The target is a bacterial cupin type-2 domain-containing protein, and the starting design is a 70-residue minibinder. All structures and binding outcomes here are computer predictions, with no experimental measurement behind them.

Target sequence: METRGYRVLPASDAFWRPSNQMGVLNTDLARQLGARELGARLWRLAPGQASTRHRHRRTEELYVLLEGTGRMRVGSEVLTLAPLSAVVVSPRTVRQLFNDTDSDQLWLVVGAPTEPANTLEMSPEELADLYPDGPRALPPELDSGQGA

Starting design: MTRKELMNLLVSKVEARIASLDRIYTYLKTTFGNRYSTILAKLAEEMKELRHLKEAIYADFEDTDNPVGR

Backbone model:
Amino acid sequence: METRGYRVLPASDAFWRPSNQMGVLNTDLARQLGARELGARLWRLAPGQASTRHRHRRTEELYVLLEGTGRMRVGSEVLTLAPLSAVVVSPRTVRQLFNDTDSDQLWLVVGAPTEPANTLEMSPEELADLYPDGPRALPPELDSGQGA
Amino acid sequence: MTRKELMNLLVSKVEARIASLDRIYTYLKTTFGNRYSTILAKLAEEMKELRHLKEAIYADFEDTDNPVGR
């Protein structure tokens, strides 16, 4: 934090981009604000999109659905969430957001502590551990076999 | 030069430009208040665009798609 002890990112100033692996619109709030102890992104999933299927080494994550109908695989469960619902996920639990509905979902995801996540810097063993089915796997709800 | 070293070099150049503009903005604002409001607005907009360029550089050089990873 700078001289004031806080920073502001107005919504109109946020930089949004498609994610590299799954093409999902997102904005890294924590990086743009210069946060050091936590990660935070907003994610907008259009119908037919999913986040990565993954887990972490140490990072606990809080998922909050802000708009739409939330759909999430977590561990062996599939969840359906109304707006303002929240889910906390332990680091080692495999999770994936997905949108098999007909409207956008907007998610806030916050996590701490931070950990390295750049797949270009990971060994094959690290990739297999953090992305058990690879970084681009689709969930069954979106994978009808048509991508074959 | 490694990919990460190149990314960090490009980001540092953008940060240096932001810092230079911020010093000018701060000098004008603290010395004259809003007397130069058109110039202040242009400096603020340029700094915002440079911050977006910095984020775009990160997006081009990293592969980080988990919800909060870096």
């Amino acid at each position: 934090m700078e001289t004031r002890g806080y920073r502001v990112l107005p919504a109109s100033d946020a930089f949004w981009r498609p994610s590299n692996q799954m093409g999902v619109l997102n904005t890294d709030l924590a990086r743009q604000l210069g946060a050091r102890e936590l990660g935070a992104r907003l994610w907008r999933l259009a119908p037919g999109q999913a986040s990565t299927r993954h887990r972490h080494r140490r990072t606990e994550e809080l998922y909050v659905l802000l708009e739409g109908t939330g759909r999430m695989r977590v561990g062996s469960e599939v969840l359906t969430l109304a707006p303002l619902s929240a889910v906390v996920v332990s680091p080692r639990t495999v999770r994936q957001l997905f949108n098999d509905t007909d409207s956008d979902q907007l998610w806030l995801v916050v996590g701490a502590p931070t950990e390295p996540a750049n797949t270009l810097e990971m060994s094959p063993e690290e990739l297999a551990d953090l992305y058990p089915d690879g970084p681009r796997a689709l969930p069954p709800e979106l994978d009808s076999g048509q991508g074959a | 030069m490694t990919r990460k070293e190149l990314m960090n070099l490009l980001v540092s150049k953008v940060e240096a430009r932001i810092a230079s503009l911020d010093r000018i903005y701060t000098y004008l604002k603290t010395t004259f208040g809003n007397r130069y409001s058109t110039i202040l607005a242009k400096l603020a907009e340029e700094m915002k665009e440079l911050r977006h360029l910095k984020e775009a550089i990160y997006a081009d050089f990293e592969d980080t798609d988990n919800p909060v990873g870096r």

The binder's second helix lies against target Asp13, Phe15, Arg17, Arg31 and Gln32, while its first helix reaches target Leu120 and Glu121. Its tail, Glu62 to Arg70, runs between the target's loops around Asn20 and Asn118 and onto strands bearing Arg41, Trp43 and Val109.

Each round mutates the parent sequence, meaning the best design so far, and is compared with it. Mutated residues always belong to the binder, and their partners are marked as the target's.

Problem 1. Tail residue Thr64 hydrogen-bonds to target Arg41 and rests on Ala117 and Asn118. Asp65 forms a salt bridge with target Arg17 and hydrogen bonds along Ser19 to Met22. What happens with serine in place of Thr64 and proline in place of Asp65?

Solution. The pair is predicted to weaken binding. Ser64 only grazes the target, and Pro65 lies against target Gln21, Thr52, Thr119 and Tyr131. Arg70 also loses its backbone bonds to target Ala117 and Asn118. Proline cannot reproduce aspartate's polar network, which may explain part of the loss.

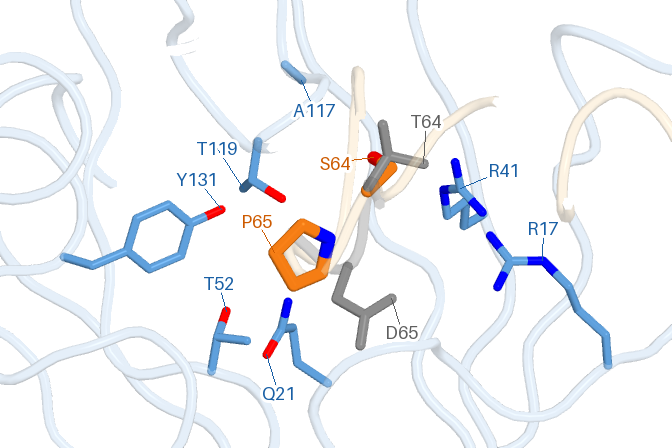
Proline in place of Asp65 and serine in place of Thr64 near target Arg17, Gln21 and Arg41, with old side chains gray, new ones orange and target residues blue. Here and below, any dashes link polar atoms that lie close in one sampled model; the text counts only contacts that most of the models share.

Problem 2. Val14, in the first helix, has no steady partner, while tail residue Asn66 sits against target His54 and His56. How do threonine in place of Val14 and aspartate in place of Asn66 fare?

Solution. The variant ranks about level, so the parent sequence stays. Thr14 remains out of contact. Asp66 keeps the histidines, touches target Ala117 and hydrogen-bonds to Tyr131, but Arg70 loses its backbone bond to target Asn118. Gains and losses may cancel.

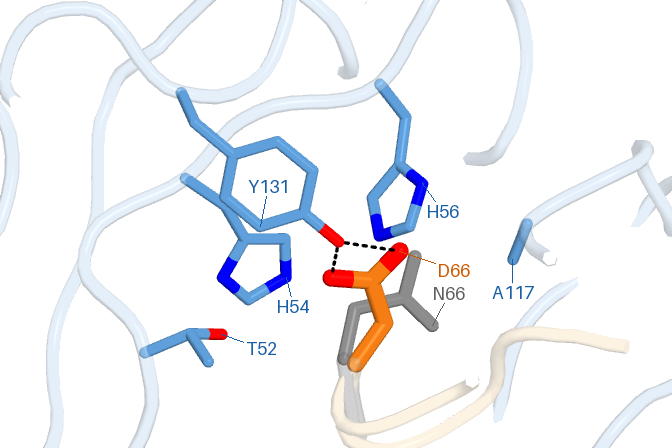
Aspartate in place of Asn66, with target His54, His56, Ala117 and Tyr131.

Problem 3. Glu55, in the second helix, lies on target Phe15, Arg31 and Gln32. Glu62 forms a salt bridge with target Arg31 and touches Asn118. What follows from tyrosine in place of Glu55 and aspartate in place of Glu62?

Solution. The predicted effect is negative. Tyr55 loses touch with target Arg31. Asp62 keeps its salt bridge, but the tail's contacts rearrange, with Asp63 leaving target Gln21 and Thr64 leaving target Asn118. The shorter acid may tug on the tail, or the ring may fit poorly.

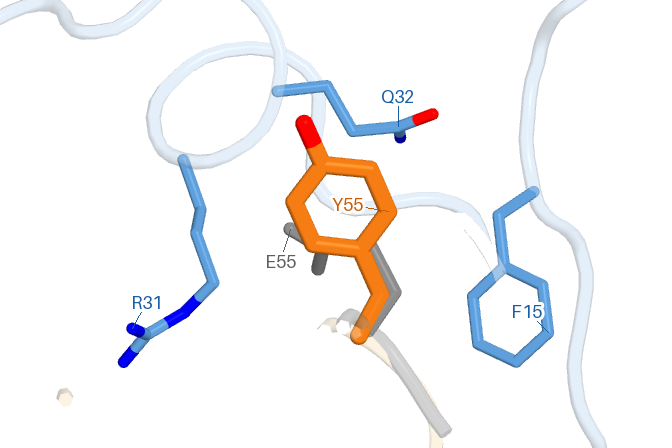
Tyrosine in place of Glu55, with target Phe15, Arg31 and Gln32.

Problem 4. Lys48, in the second helix, forms a salt bridge with target Asp13, and Glu55 lies on target Phe15, Arg31 and Gln32. What about leucine in place of Lys48 and methionine in place of Glu55?

Solution. These mutations are predicted to strengthen binding, and both enter the parent sequence. Leu48 still touches target Asp13 without the salt bridge, and Met55 keeps glutamate's partners. A flexible nonpolar chain plausibly suits the phenylalanine ring better than a charge does, though neither mutation is tested alone.

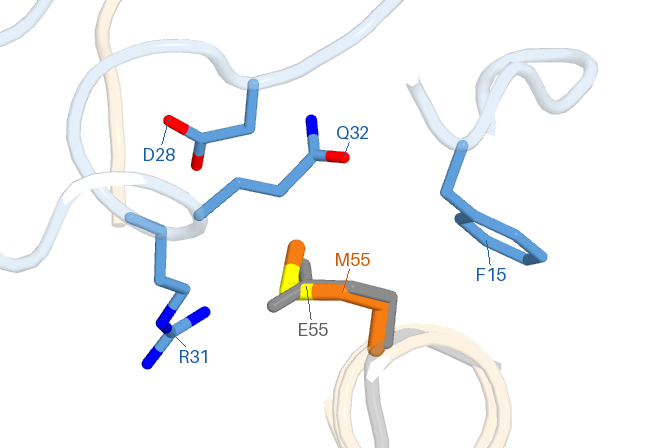
Methionine in place of Glu55, with target Phe15, Asp28, Arg31 and Gln32.

Problem 5. Asp65 hydrogen-bonds along target Ser19 to Met22. Pro67 nestles among target Trp43, His54, Tyr63 and Val109, with a backbone bond to Trp43. How does the tail respond to leucine in place of Asp65 and aspartate in place of Pro67?

Solution. The variant ranks lower, and the binder shifts position. Leu65 touches only target Tyr131, and Asp67 leaves the pocket for target Asn20. The likely trouble is a nonpolar group at a polar site together with a charge at a largely nonpolar one.

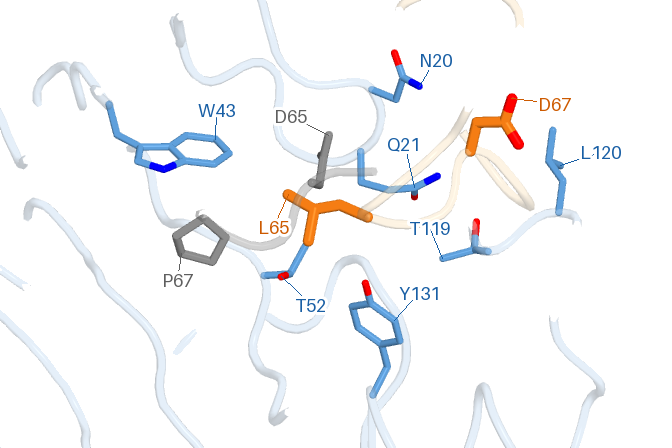
Leucine in place of Asp65 and aspartate in place of Pro67, with target Asn20, Gln21, Trp43 and Tyr131.

Problem 6. Val68 sits on target Gly39, Glu61, Val109 and Val110. Arg70 lies near the like-charged target Arg31 and bonds to the backbone of Ala35, Ala117 and Asn118. What do isoleucine in place of Val68 and valine in place of Arg70 do?

Solution. Predicted binding is essentially unchanged, and neither is kept. Ile68 adds target Gly111, while Val70 touches only target Thr114, and Gly69 loses its bond to target Arg41. Relief from charge repulsion may offset the lost hydrogen bonds.

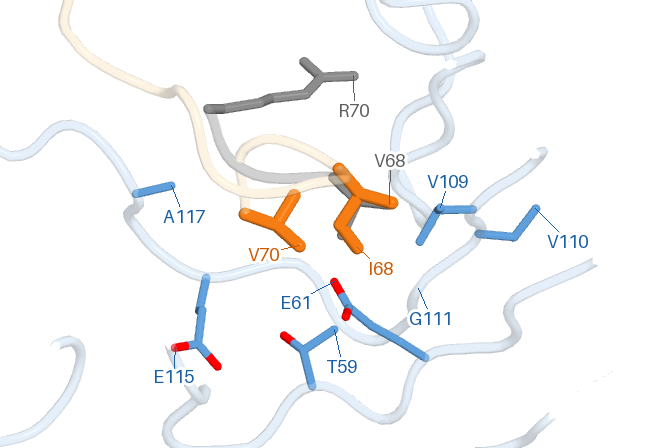
Isoleucine in place of Val68 and valine in place of Arg70, with target Glu61, Val109, Val110 and Gly111.

Problem 7. Ala56, in the second helix, touches target Phe15, and Pro67 occupies the pocket by target Trp43. What comes of lysine in place of Ala56 and valine in place of Pro67?

Solution. The predicted effect is neutral, leaving the parent sequence in place. Lys56 still meets target Phe15, and Val67 reproduces proline's contacts, including the backbone bond. The pocket seems to accept another compact nonpolar residue.

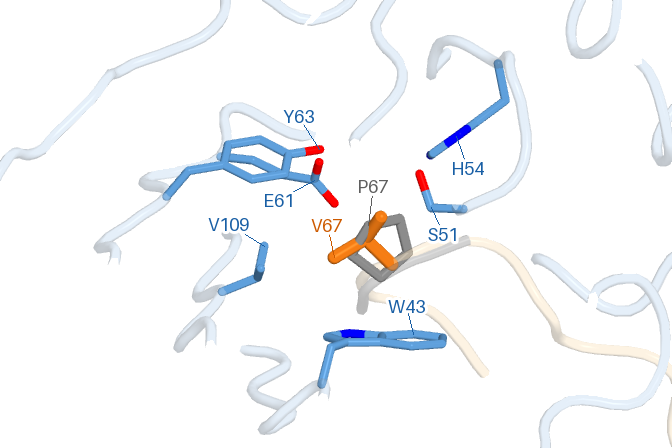
Valine in place of Pro67, with target Trp43, His54, Tyr63 and Val109.

Problem 8. Leu48 rests on target Asp13. Glu62 pairs with target Arg31, touches Asn118 and now makes a backbone bond to Asn20. How do alanine in place of Leu48 and aspartate in place of Glu62 compare?

Solution. They are expected to hurt badly. Ala48 appears too short to reach the target. Asp62 keeps the salt bridge but loses target Asn20, and the tail slips from target Gln21 and Asn118 as in round 3. Arg3 also leaves target Leu120.

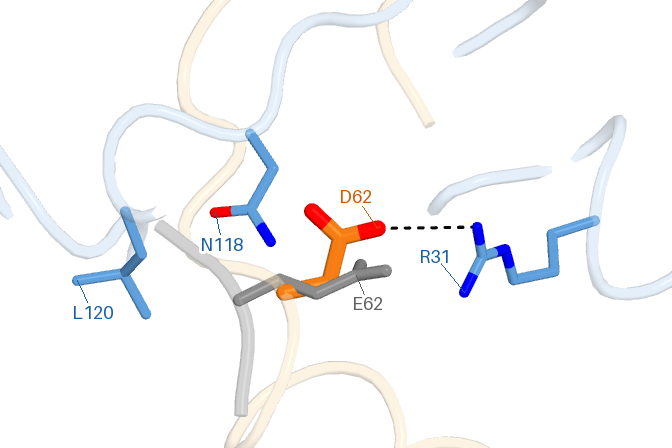
Aspartate in place of Glu62, with target Arg31, Asn118 and Leu120.

Problem 9. Met55 covers target Phe15, Arg31 and Gln32, while Thr64 bonds to target Arg41 and touches Ala117 and Asn118. What is the effect of leucine in place of Met55 and serine in place of Thr64?

Solution. This design ranks worse. Leu55 keeps the same partners, but Ser64 retains only target Ala117. Serine also loses contacts here in round 1, suggesting that threonine's methyl group helps position its hydroxyl, although leucine may share the blame.

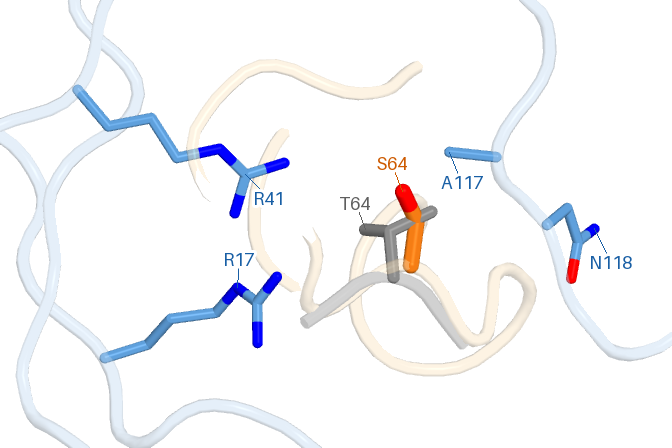
Serine in place of Thr64, with target Arg41, Ala117 and Asn118.

Problem 10. Lys4, in the first helix, forms a salt bridge with target Glu121, and Leu48 touches target Asp13. What happens with glutamate in place of Lys4 and isoleucine in place of Leu48?

Solution. Binding is predicted to weaken. Glu4 puts a negative charge beside target Glu121, so repulsion is a plausible cause. Ile48 still touches target Asp13, and any cost of its different branching cannot be separated out.

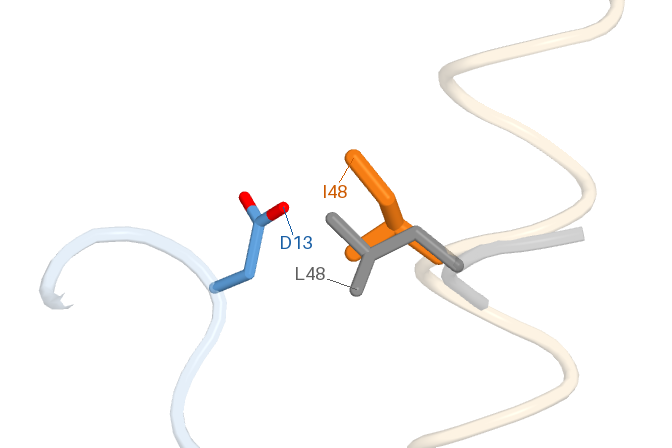
Isoleucine in place of Leu48, with target Asp13.

Problem 11. Leu48 meets target Asp13, and Glu62 engages target Asn20, Arg31 and Asn118. Where does a design with lysine in place of Leu48 and aspartate in place of Glu62 rank?

Solution. It ranks lower. Lys48 restores the salt bridge and bonds to the backbone of target Ser12, but with Asp62 the tail sheds the same contacts as in round 8. That round differs only in having alanine at 48 and falls further, suggesting that a longer side chain there is useful.

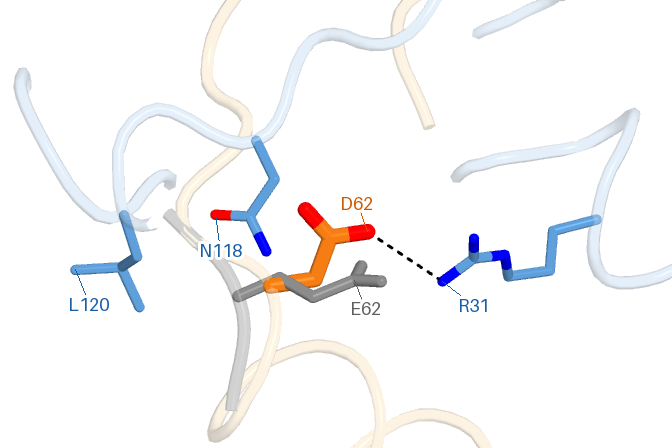
Aspartate in place of Glu62, shown beside target Arg31, Asn118 and Leu120.

Problem 12. Ala59, in the second helix, touches target Arg17 and makes a backbone bond to Asn20. Asp63 hydrogen-bonds to target Gln21, Asn118 and Thr119 and rests on Leu120. What follows from arginine in place of Ala59 and asparagine in place of Asp63?

Solution. The predicted effect is positive, and both mutations join the parent sequence. Arg59 keeps alanine's contacts. Asn63 trades target Gln21 for Asn20 while holding Asn118, Thr119 and Leu120. A neutral amide may be easier to bury than an acid, but the contacts do not clearly explain the gain.

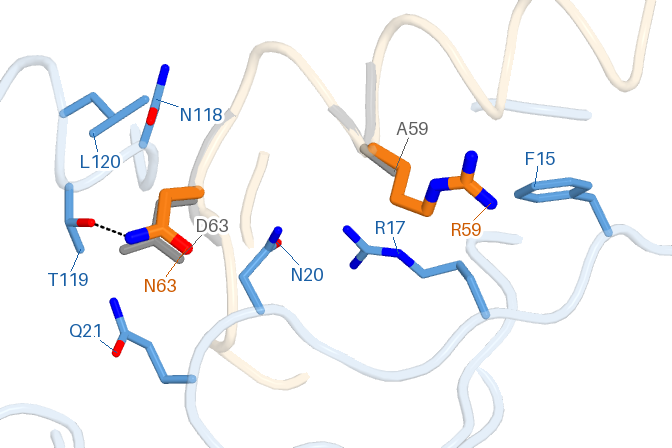
Asparagine in place of Asp63 and arginine in place of Ala59, with target Arg17, Asn20, Gln21 and Thr119.

Problem 13. His52, in the second helix, bonds to the backbone of target Asp13 and lies on Phe15. Pro67 sits by target Trp43. How do glutamate in place of His52 and isoleucine in place of Pro67 fare?

Solution. The variant ranks far worse, with no reliable placement on the target. Glutamate would bring like charge toward target Asp13, and isoleucine may crowd a pocket that accepts valine. Both explanations are conjecture.

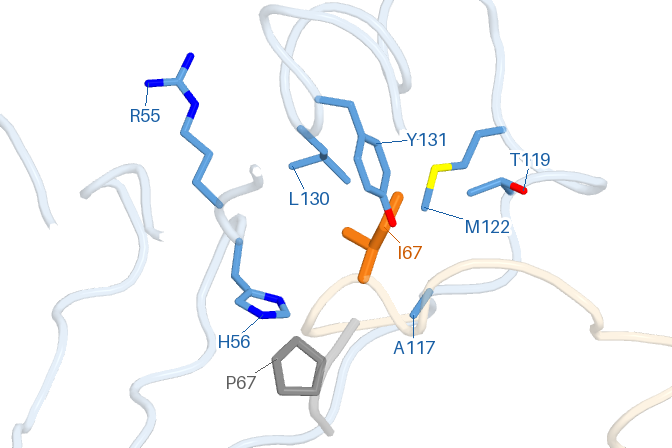
Isoleucine in place of Pro67, overlaid on the parent's pose, with target His56, Ala117, Thr119 and Tyr131.

Problem 14. Asn63 hydrogen-bonds to target Asn118 and Thr119, and Asn66 lies against target His54 and His56. What about tyrosine in place of Asn63 and leucine in place of Asn66?

Solution. A large weakening of binding is predicted. Tyr63 of the binder touches target Asn20 and Leu120 but loses its hydrogen bonds, and Gly69 releases target Arg41. Leu66 keeps the histidines and adds target Tyr131. The bulky ring probably displaces the tail's backbone.

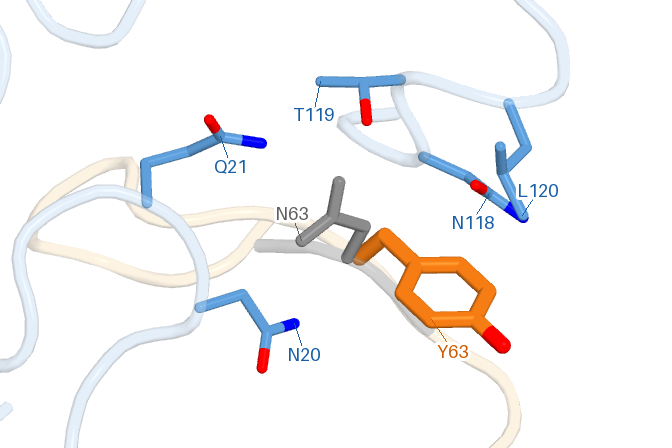
Tyrosine in place of Asn63, with target Asn20, Asn118, Thr119 and Leu120.

Problem 15. In the second helix, Leu48 touches target Asp13 and Tyr58 lies against target Arg31. What do valine in place of Leu48 and aspartate in place of Tyr58 do?

Solution. The pair ranks much lower, and its binding position is uncertain. Both side chains shrink, and both new residues favor helices less, so lost packing or a less stable helix could be responsible.

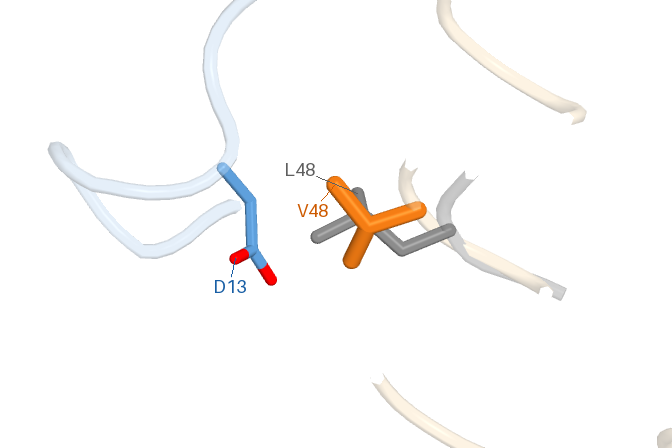
Valine in place of Leu48, with target Asp13.

Problem 16. Lys4 now only brushes target Glu121, and Phe61, ending the second helix, has faint contact with target Asn118 and Leu120. What comes of histidine in place of Lys4 and valine in place of Phe61?

Solution. The predicted effect is strongly negative, and no dependable complex emerges. Such light contacts do not explain this. Phe61 might support the binder's own fold where the tail begins.

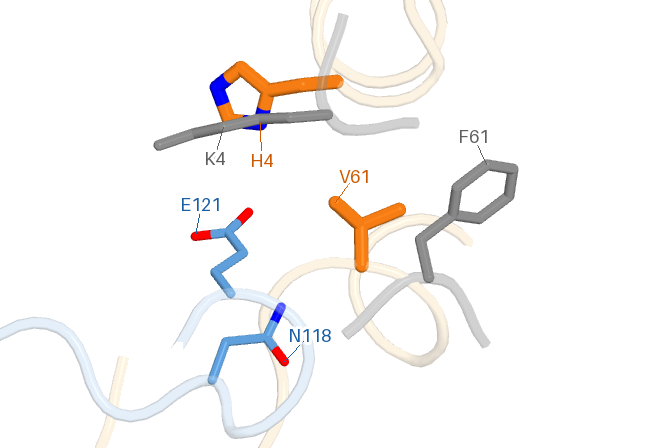
Valine in place of Phe61 and histidine in place of Lys4, with target Asn118 and Glu121.

Problem 17. Asn63 bonds to target Asn118 and Thr119, while Asn66 meets target His54 and His56. How does the design respond to lysine in place of Asn63 and serine in place of Asn66?

Solution. These mutations are expected to hurt greatly, and the binder finds no convincing position. Lysine, like tyrosine, may be too large for a site that takes aspartate or asparagine, though Ser66 could also contribute.

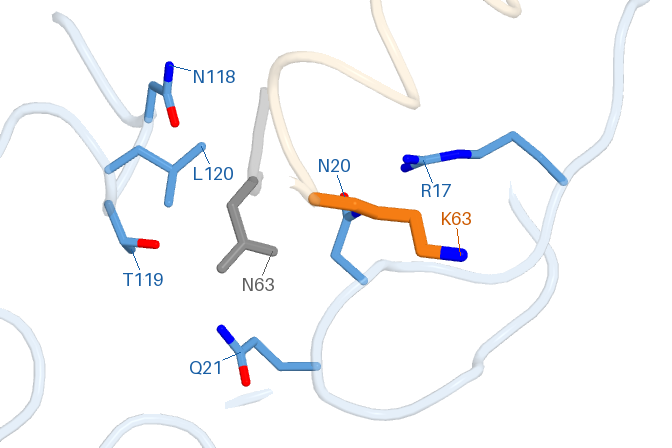
Lysine in place of Asn63, overlaid on the parent's pose, with target Asn20, Asn118, Thr119 and Leu120.

Problem 18. Asp22, in the first helix, makes no lasting target contact, and Pro67 fills the pocket by target Trp43. What happens with serine in place of Asp22 and aspartate in place of Pro67?

Solution. The design ranks far lower, without a trustworthy bound structure. Together with round 5, this suggests that the pocket disfavors an acid, perhaps because target Glu61 is also close.

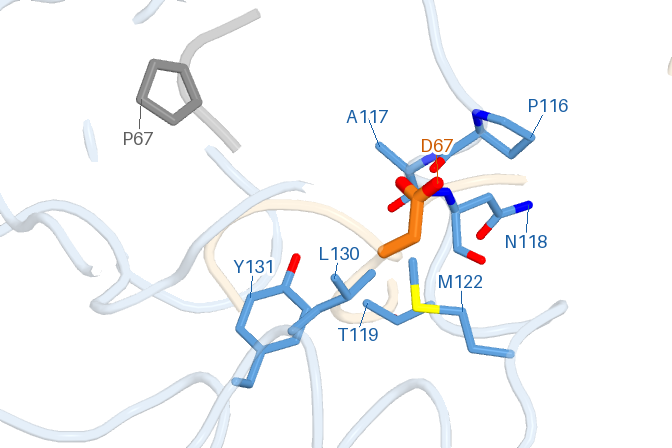
Aspartate in place of Pro67, overlaid on the parent's pose, with target Ala117, Asn118, Thr119 and Tyr131.

The best design overall comes from round 12. It carries leucine in place of Lys48, methionine in place of Glu55, arginine in place of Ala59 and asparagine in place of Asp63. It ranks higher than the start, and its interface is predicted with confidence.

Final design: MTRKELMNLLVSKVEARIASLDRIYTYLKTTFGNRYSTILAKLAEEMLELRHLKMAIYRDFENTDNPVGR

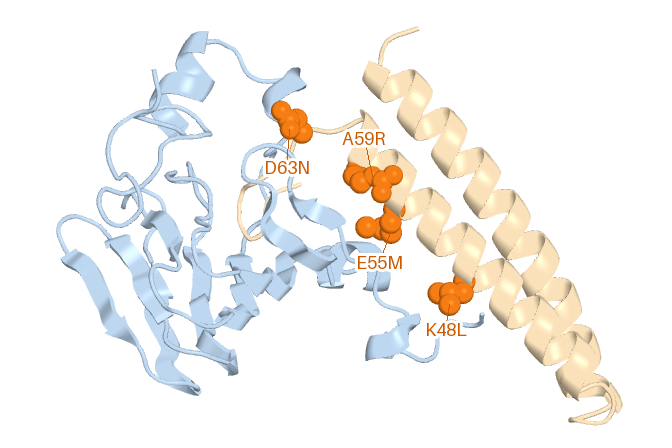
The final complex, with the target pale blue, the binder pale orange and side chains that differ from the start as orange spheres.

Against this target, the predictions favor a helix covering target Asp13, Phe15 and Arg31, followed by a closely fitted tail. Since mutations come in pairs, preferences at single positions are inferences. On the helix, they favor nonpolar Leu48 and Met55, with His52 and Tyr58 retained and arginine accommodated at 59.

In the tail, they favor glutamate's reach at 62 toward target Arg31, a small hydrogen-bonding residue at 63 beside target Thr119, threonine at 64 for target Arg41, and aspartate at 65 for the target's Ser19 to Met22 stretch. Compact nonpolar residues suit 67 and 68, over target Trp43 and Val109.

The predictions disfavor short side chains at 48, aspartate at 62, bulk at 63, serine at 64, nonpolar residues at 65, and acids at 4, 52, 58 or 67. They also counsel care with Phe61, since a residue that hardly meets the target may still matter.